The target was an ASCH domain-containing protein from the Terrabacteria group.

Target sequence: MSAAPLPEGDWIRGISVQQPHATCIVTGAKGIENRPRPWSWRGWMLLHAGQRIDRPALRVPLIARTIRGRELTTGAVIGIARLVDCHRDPEGSEPCTPWAQVGTWHLVLQDVQELPLPVPAAGQLGPWKPTEGLLERVFQQLPAFRP

Starting binder, a 66-residue minibinder: GEEEDEDDYDEEFEIFSLAQKLLKTYKDPKLRKVFEKYQETDDKHAKESFKEFKKYVKEFAKENGQ

In silico complex, binder last:
């Protein structure tokens, strides 16, 4: 069954995330993404796993447990999520989640959905505009999706 | 090509972390201003802001024996 027509305009952007953090997000366990700068854009996101692996992160117990038994796909869109907020913790306060890094902005992600099959794609810095072809390839795998 | 060996989207956090370490080590006022400006710049200016930030941080590190 074909997916419903997708919205027009600026409703979805790509976000490129290093592994293993991208996998942690797509499992639903990691509800925030750490960034150096704030993001004002809000909407749906294509979760793109970048080419590089953050190898020190592979040894962090929380991360290792979260990714156990999963492939660390690179160079591909692996899921979607909704960017609903951006904040950072007050100086000196406890982190909002075990996934938060001190001194970073936190992109709050909800409604995470993993793709059955990764879709190869190049990444870009910041929230980037996906091509129509990329959107078609992603959302044909999600026929029940309603924005 | 050689420019494809470093993707800006994979590199941003590494440069940010380097800048944090340099600030802690040297406590340089000009580096602090650059760092704070970068942390205040939103996603609309991502590519230009990162290129300028990376250039400054790498040159600071080189000048201080890093």
């Amino acid at each position: 069954m074909s997916a419903a027509p997708l919205p027009e305009g600026d409703w979805i952007r790509g976000i490129s995330v290093q592994q293993p953090h991208a996998t942690c997000i797509v499992t639903g366990a990691k509800g925030i993404e750490n960034r150096p700068r704030p993001w004002s854009w809000r909407g749906w996101m294509l979760l793109h796993a970048g080419q590089r692996i953050d190898r020190p992160a592979l040894r962090v117990p929380l991360i290792a447990r979260t990714i156990r038994g999963r492939e660390l796909t690179t160079g591909a869109v692996i899921g979607i999520a909704r960017l609903v907020d951006c904040h950072r913790d007050p100086e000196g306060s406890e982190p909002c989640t075990p996934w938060a890094q001190v001194g970073t902005w936190h992109l709050v992600l909800q409604d995470v959905q993993e793709l059955p099959l990764p879709v190869p794609a190049a990444g870009q810095l910041g929230p980037w505009k996906p091509t129509e072809g990329l959107l078609e390839r992603v959302f044909q795998q999600l026929p029940a999706f309603r924005p | 090509g050689e420019e494809e060996d470093e993707d800006d989207y994979d590199e941003e956090f590494e440069i940010f972390s380097l800048a944090q370490k340099l600030l802690k080590t040297y406590k340089d006022p000009k580096l602090r201003k650059v760092f704070e400006k970068y942390q205040e710049t939103d996603d609309k200016h991502a590519k230009e802001s990162f290129k300028e930030f990376k250039k400054y941080v790498k040159e600071f590190a080189k000048e201080n024996g890093q």

Every structure and every effect described here came from computational prediction, and none was measured.

Round 1 made the substitution R32->K in helix 2 of the binder, where the arginine had no lasting contact with the target. The predicted effect on binding was essentially nil. The lysine made no lasting contact either, so the exchange probably just replaced one positive charge with another away from the interface. The starting design remained the parent, the best design so far and the basis for the next round.

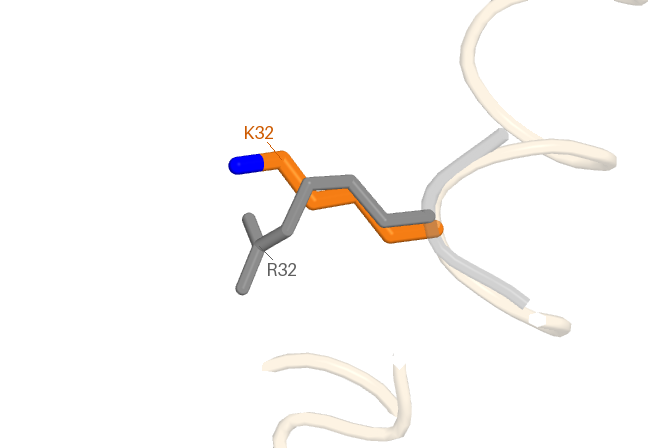
R32->K, with no target residue near enough to draw; close-ups show the old side chain in gray, the new one in orange and target residues in blue. Only one of the repeated predictions is pictured each time, with dashes for its possible hydrogen bonds; the text goes by what most predictions agree on, which may be fewer bonds.

Round 2 combined F13->R/E14->Y/Q39->R. In helix 1, F13 had rested against the target's N34, P36, Q101 and T104, and E14 had formed a salt bridge with target R52. In helix 2, Q39 had hydrogen-bonded to the backbone of target P36 and G103 and, through its own backbone, to W105. The variant's predicted affinity was lower than the parent's, and it was dropped.

R13 left the phenylalanine's patch for target Q18 and D54, and Y14 found no stable partner. R39 kept the bonds to G103 and W105 but brought its positive charge close to target R88. Lost aromatic packing, a lost salt bridge and charge repulsion were all plausible costs, which this round could not separate.

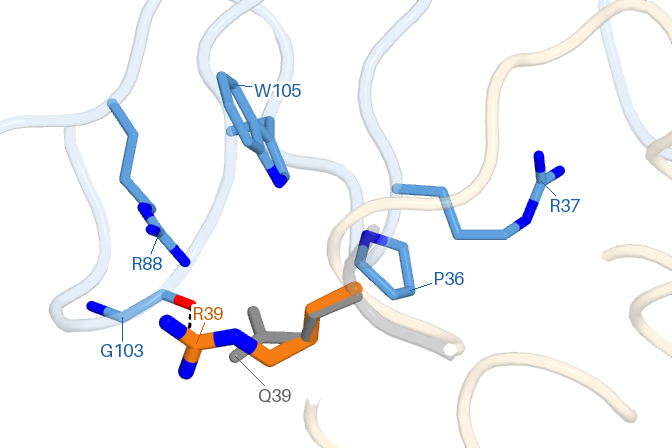
Q39->R with target residues P36, R37, R88, G103 and W105.

Round 3 tried A46->P in helix 3, where the alanine had touched target L125. The resulting binder was predicted to hold the target about as tightly as the parent did. Proline, also compact and nonpolar, preserved the L125 contact. Elsewhere, binder E12 and Y38 lost their polar links to target R37, and binder D43 lost its bond to the backbone of target S40, which suggested that these were not decisive. The parent stayed as it was.

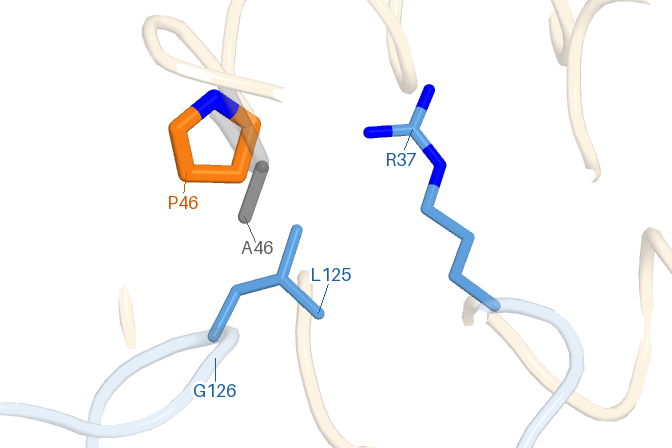
A46->P with target residues R37, L125 and G126.

Round 4 introduced F16->Y in helix 1, at a ring that had lain against target P36. Modelled binding stayed about the same. Tyrosine retained the P36 contact and added a hydrogen bond to the backbone of target G103. Binder D42, A46 and S49 gained bonds around target R37 and S40, while binder Q39 lost its bond to P36 and D42 its bond to R37. These changes may have cancelled out, and the substitution was not carried forward from this round.

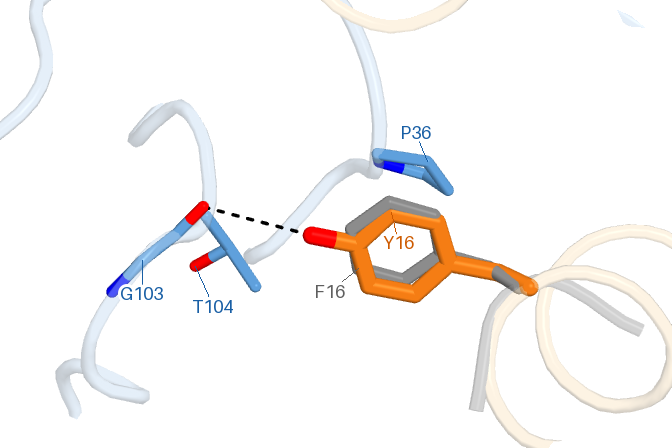
F16->Y with target residues P36, G103 and T104.

Round 5 shortened an acidic side chain in helix 1 with E14->D. The glutamate had been paired with target R52. In the prediction, the variant outperformed the parent as a binder, and it became the new parent. Aspartate formed the same salt bridge, so the contacts alone did not explain the gain. One possibility was that a shorter side chain gave up less freedom of movement on pairing with the arginine.

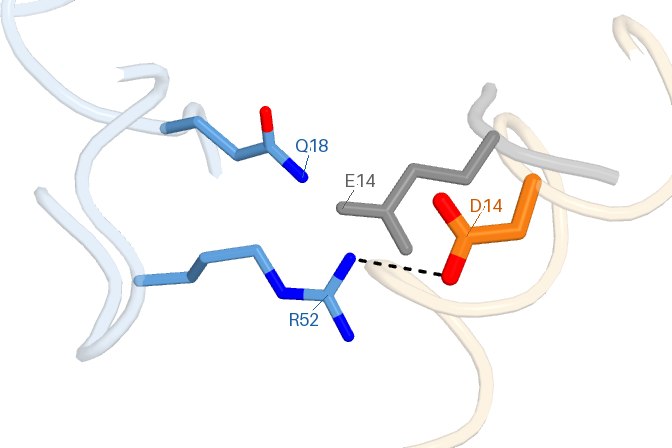
E14->D with target residues Q18 and R52.

Round 6 made E6->I/D10->E/D42->E. In helix 1, E6 had only grazed target Q51 and A121 to G123, while D10 had a hydrogen bond to target Q18 and a salt bridge with R52. D42, in the loop after helix 2, had lain against target P38 and S40 and hydrogen-bonded to R37 and S40. Together the substitutions impaired predicted binding, and none was kept.

I6 made no lasting contact. E10 held on to R52 but no longer hydrogen-bonded to Q18, and E42 merely brushed its former partners. Binder F50 also came away from target L125. The longer acids may have fitted poorly where aspartate had reached well, although no single substitution could be blamed.

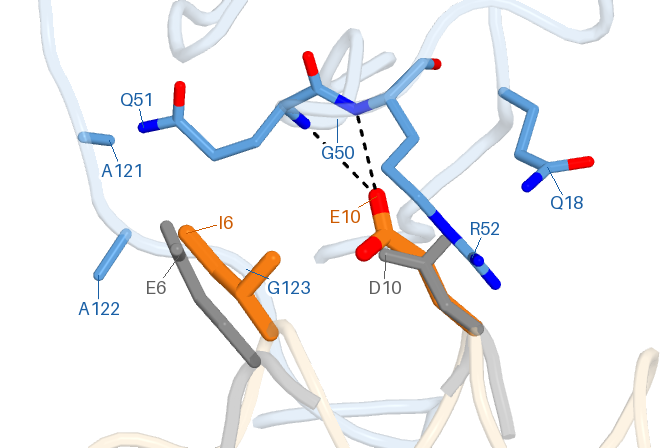
D10->E and E6->I with target residues Q18, G50, Q51, R52, A121, A122 and G123.

Round 7 tested Q39->E alone, at the glutamine that bonded to the backbone of target P36 and G103 and, through its main chain, to W105. The computed effect on binding was strongly unfavorable, and the parent was retained. E39 gained a salt bridge with target R88 but lost the glutamine's hydrogen bonds, and binder D42 lost its contacts with target R37 and P38.

An amide can donate hydrogen bonds to backbone carbonyls, whereas a carboxylate cannot and is costly to remove from water. A negative charge probably suited this stretch of target backbone poorly, even with an arginine nearby.

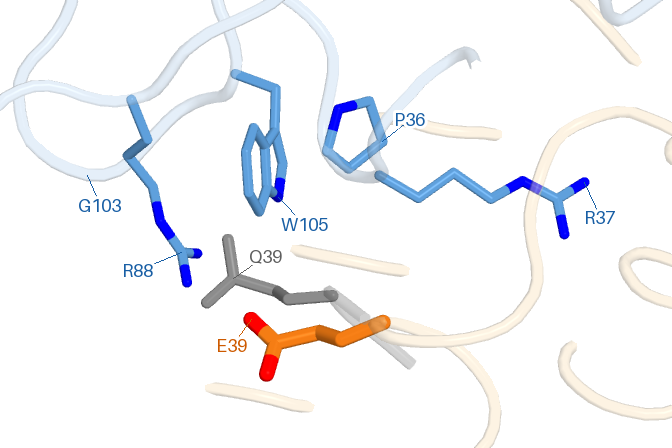
Q39->E with target residues P36, R37, R88, G103 and W105.

Round 8 made F16->L, replacing the ring beside target P36 with a branched aliphatic group. Predicted affinity fell below the parent's, so phenylalanine stayed. Leucine still reached P36, but binder F13 lost its packing against target R35 and P36, and binder Q39 lost its bond to the P36 backbone. Aromatic faces pack well against proline, and the ring at 16 may also have held its neighbors in place.

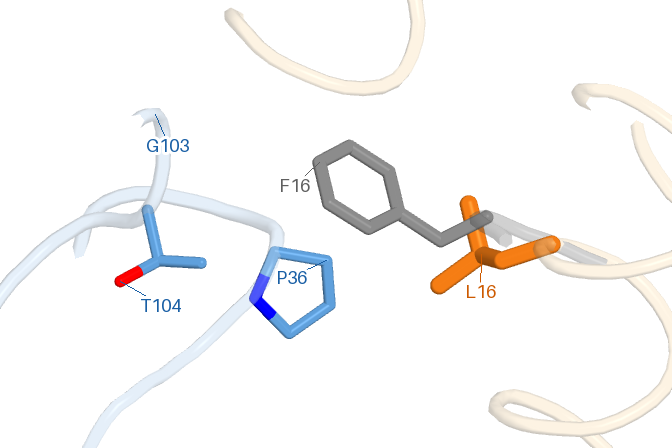
F16->L with target residues P36, G103 and T104.

Round 9 put a small polar residue at the same P36 contact with F16->N. This variant was modelled as a looser binder than the parent and was set aside. Asparagine scarcely reached P36, and binder F13 and Q39 suffered the same losses as with leucine. A new contact between binder D8 and target L125 did not compensate. Since tyrosine had been tolerated, the likely problem was the missing ring more than the added polarity.

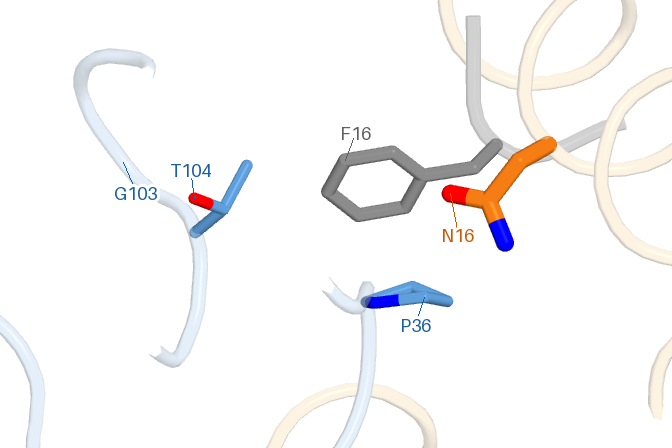
F16->N with target residues P36, G103 and T104.

Round 10 combined E40->V/T41->Y/S49->Y, spanning helix 2, the following loop and helix 3. In this parent all three had been at the fringe of the interface, with E40 near target P38, T41 near R37 and P38, and S49 near R37. Binding was predicted to weaken greatly, and the parent was unchanged.

V40 and Y49 remained marginal, and Y41 made a backbone hydrogen bond to R37. Meanwhile binder E12 and Y38 lost their polar links to R37, and binder D42 left P38. The R37 links had also disappeared in round 3 at no clear cost, so the contacts did not fully account for the drop. The added bulk may have disturbed how the binder's loop sat against the target.

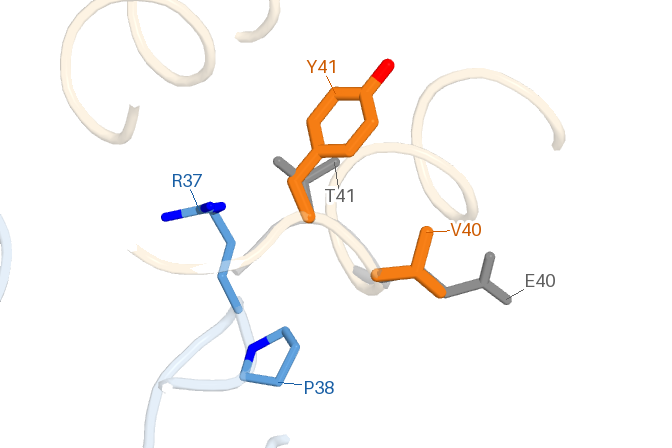
T41->Y and E40->V with target residues R37 and P38.

Round 11 made Q39->T, again removing the glutamine that linked helix 2 to target P36, G103 and W105. The parent was outperformed in predicted binding, and this variant took its place. T39 kept only the backbone hydrogen bond to W105. Binder D8 now touched target L125, binder F13 reached Q101, and binder Y38 traded its earlier bond to R37 for one through its backbone. Binder Y9 left L125, and the salt bridge from binder E12 to R37 was lost.

The glutamine's side-chain bonds were thus dispensable in the model. A small, uncharged polar residue may have let the binder settle more comfortably while preserving the W105 bond.

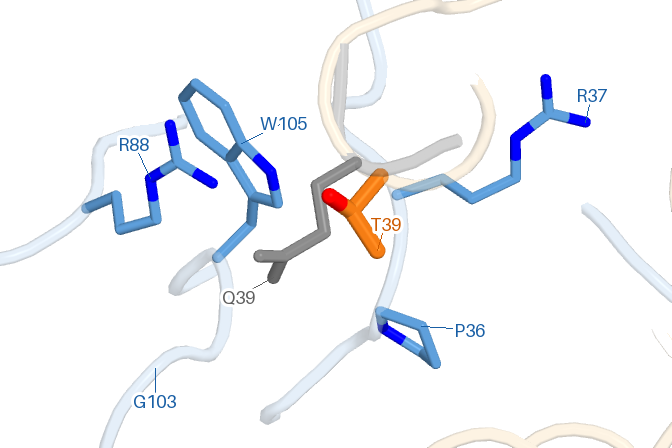
Q39->T with target residues P36, R37, R88, G103 and W105.

Round 12 changed helix 1 with D8->L/Y9->S/F16->Y. D8 had touched target L125. Y9 had lain among target S16, G50, G123 and Q124, bonding to the backbone of Q51, and F16 had covered target P36 and T104. The combination improved predicted binding, and all three substitutions passed into the new parent.

L8 and S9 both contacted L125, and Y16 kept P36 and T104. The start of the helix also engaged the target, with binder E2 against A122, D5 against Q124 and E6 bonded to the Q51 backbone, although D10 lost a backbone bond to Q18. Leucine was a natural partner for the nonpolar L125, and removing the bulky Y9 may have let the helix approach more closely. F16->Y had been neutral in an earlier parent, but the gain could be credited only to the set.

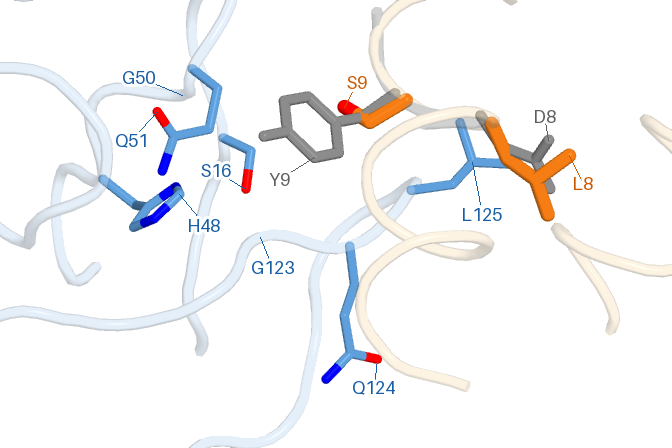
Y9->S and D8->L with target residues S16, H48, G50, Q51, G123, Q124 and L125.

Round 13 tried E12->V in helix 1, where the glutamate had lain against both P36 and L125 of the target. The predicted effect was severely unfavorable, and the substitution was rejected. The variant could not be placed reliably on the target, leaving no contacts to interpret. E12 had already lost its salt bridge with R37, so its value may have lain in its reach. Valine is shorter, and its branching near the backbone also suits helices less well.

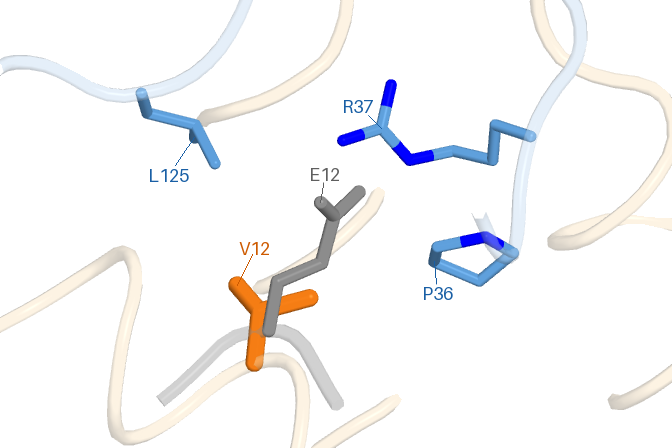
E12->V with target residues P36, R37 and L125.

Round 14 combined F13->Y/Y16->S/E40->W. F13 had covered target N34, R35, P36 and T104, Y16 had shared P36 and T104, and in this parent E40 had a salt bridge with target R88. Predicted affinity was far lower than the parent's, and the variant was discarded. No trustworthy binding arrangement emerged. Losing the ring at 16 fitted the earlier results there, but the added hydroxyl at 13 or the bulky, uncharged tryptophan at 40 could also have contributed.

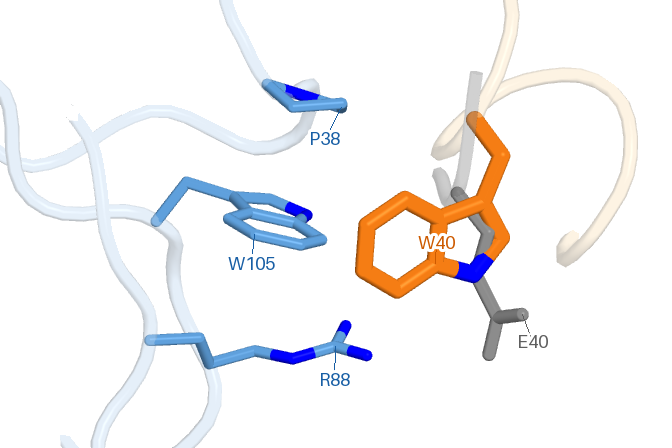
E40->W, overlaid on the parent's pose, with target residues P38, R88 and W105.

Round 15 made T39->I, at the threonine whose backbone bonded to target W105. The result was predicted to be a much looser binder than the parent, and the model found no dependable way to dock it. Both residues branch near the backbone, but isoleucine is larger and lacks the hydroxyl. Since the longer glutamine had been workable, a purely hydrophobic branched group may have been the difficulty in these polar surroundings. Threonine stayed.

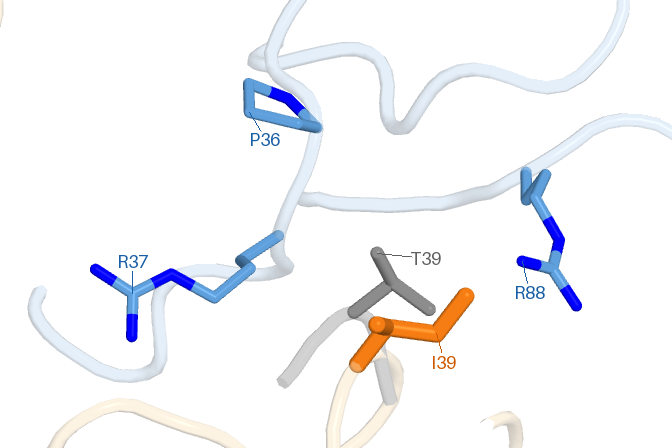
T39->I with target residues P36, R37 and R88.

Round 16 introduced Y16->M, at the ring lying over target P36 and T104. Modelled binding weakened sharply, so tyrosine was retained. Methionine touched P36 but not T104. Binder F13 lost target N34, and farther along the helix binder E2 lost A122 and S9 lost L125. Restored polar links from binder E12 and Y38 to target R37, and from binder D43 to P38, did not make up for this. As with leucine, a hydrophobic side chain apparently could not stand in for a flat ring.

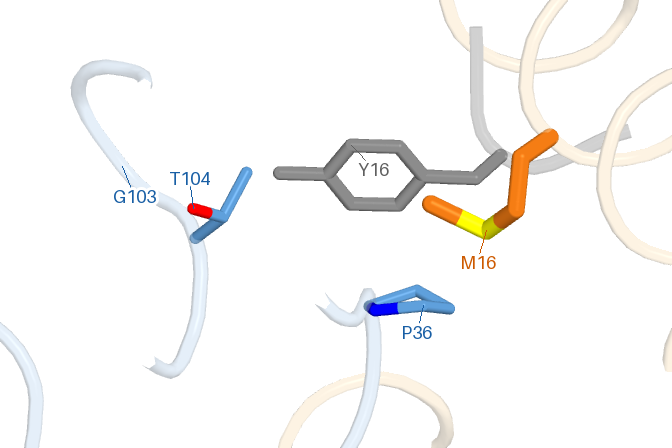
Y16->M with target residues P36, G103 and T104.

The best design overall was the one from round 12, carrying D8->L/Y9->S/E14->D/F16->Y/Q39->T. It was predicted to bind far better than the starting design, with a confidently modelled interface.

Final sequence: GEEEDEDLSDEEFDIYSLAQKLLKTYKDPKLRKVFEKYTETDDKHAKESFKEFKKYVKEFAKENGQ

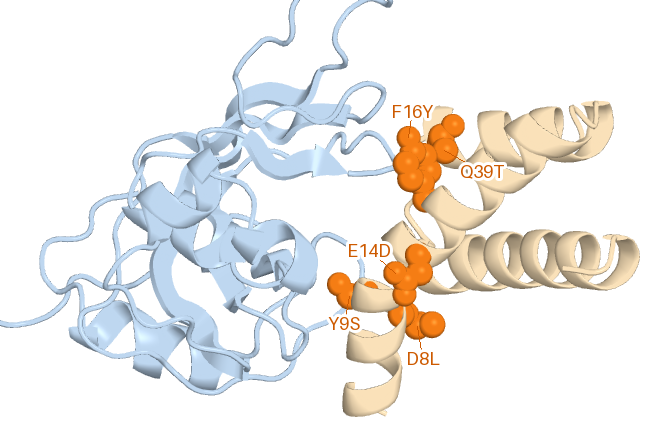
The final complex, with the target in pale blue, the binder in pale orange and the side chains that differ from the start as orange spheres.

For this target, the predictions favored a binder whose first helix covered P36 and T104 with aromatic rings: phenylalanine at binder position 13, which was never varied alone, and tyrosine or phenylalanine at 16. They favored glutamate over valine at 12, spanning target P36 and L125. Leucine at 8 and serine at 9 were supported as part of a set, and joined binder F50 around L125. Target R52 was best met by short acids, with direct evidence for aspartate at 14 and weaker evidence at 10. In helix 2, threonine was the preferred residue at 39, bonding through its backbone to target W105, while binder E40 paired with R88 and the stretch from Y38 to D42 ran along target R37 to S40.

The changes to avoid, on these predictions, were nonaromatic residues at 16, valine at 12, and glutamate or isoleucine at 39. Arginine at 39 and bulky residues at 40, 41 and 49 were also suspect, though tested only in combinations. Gaining a salt bridge did not by itself improve predicted binding when packing or backbone hydrogen bonds were lost along the way.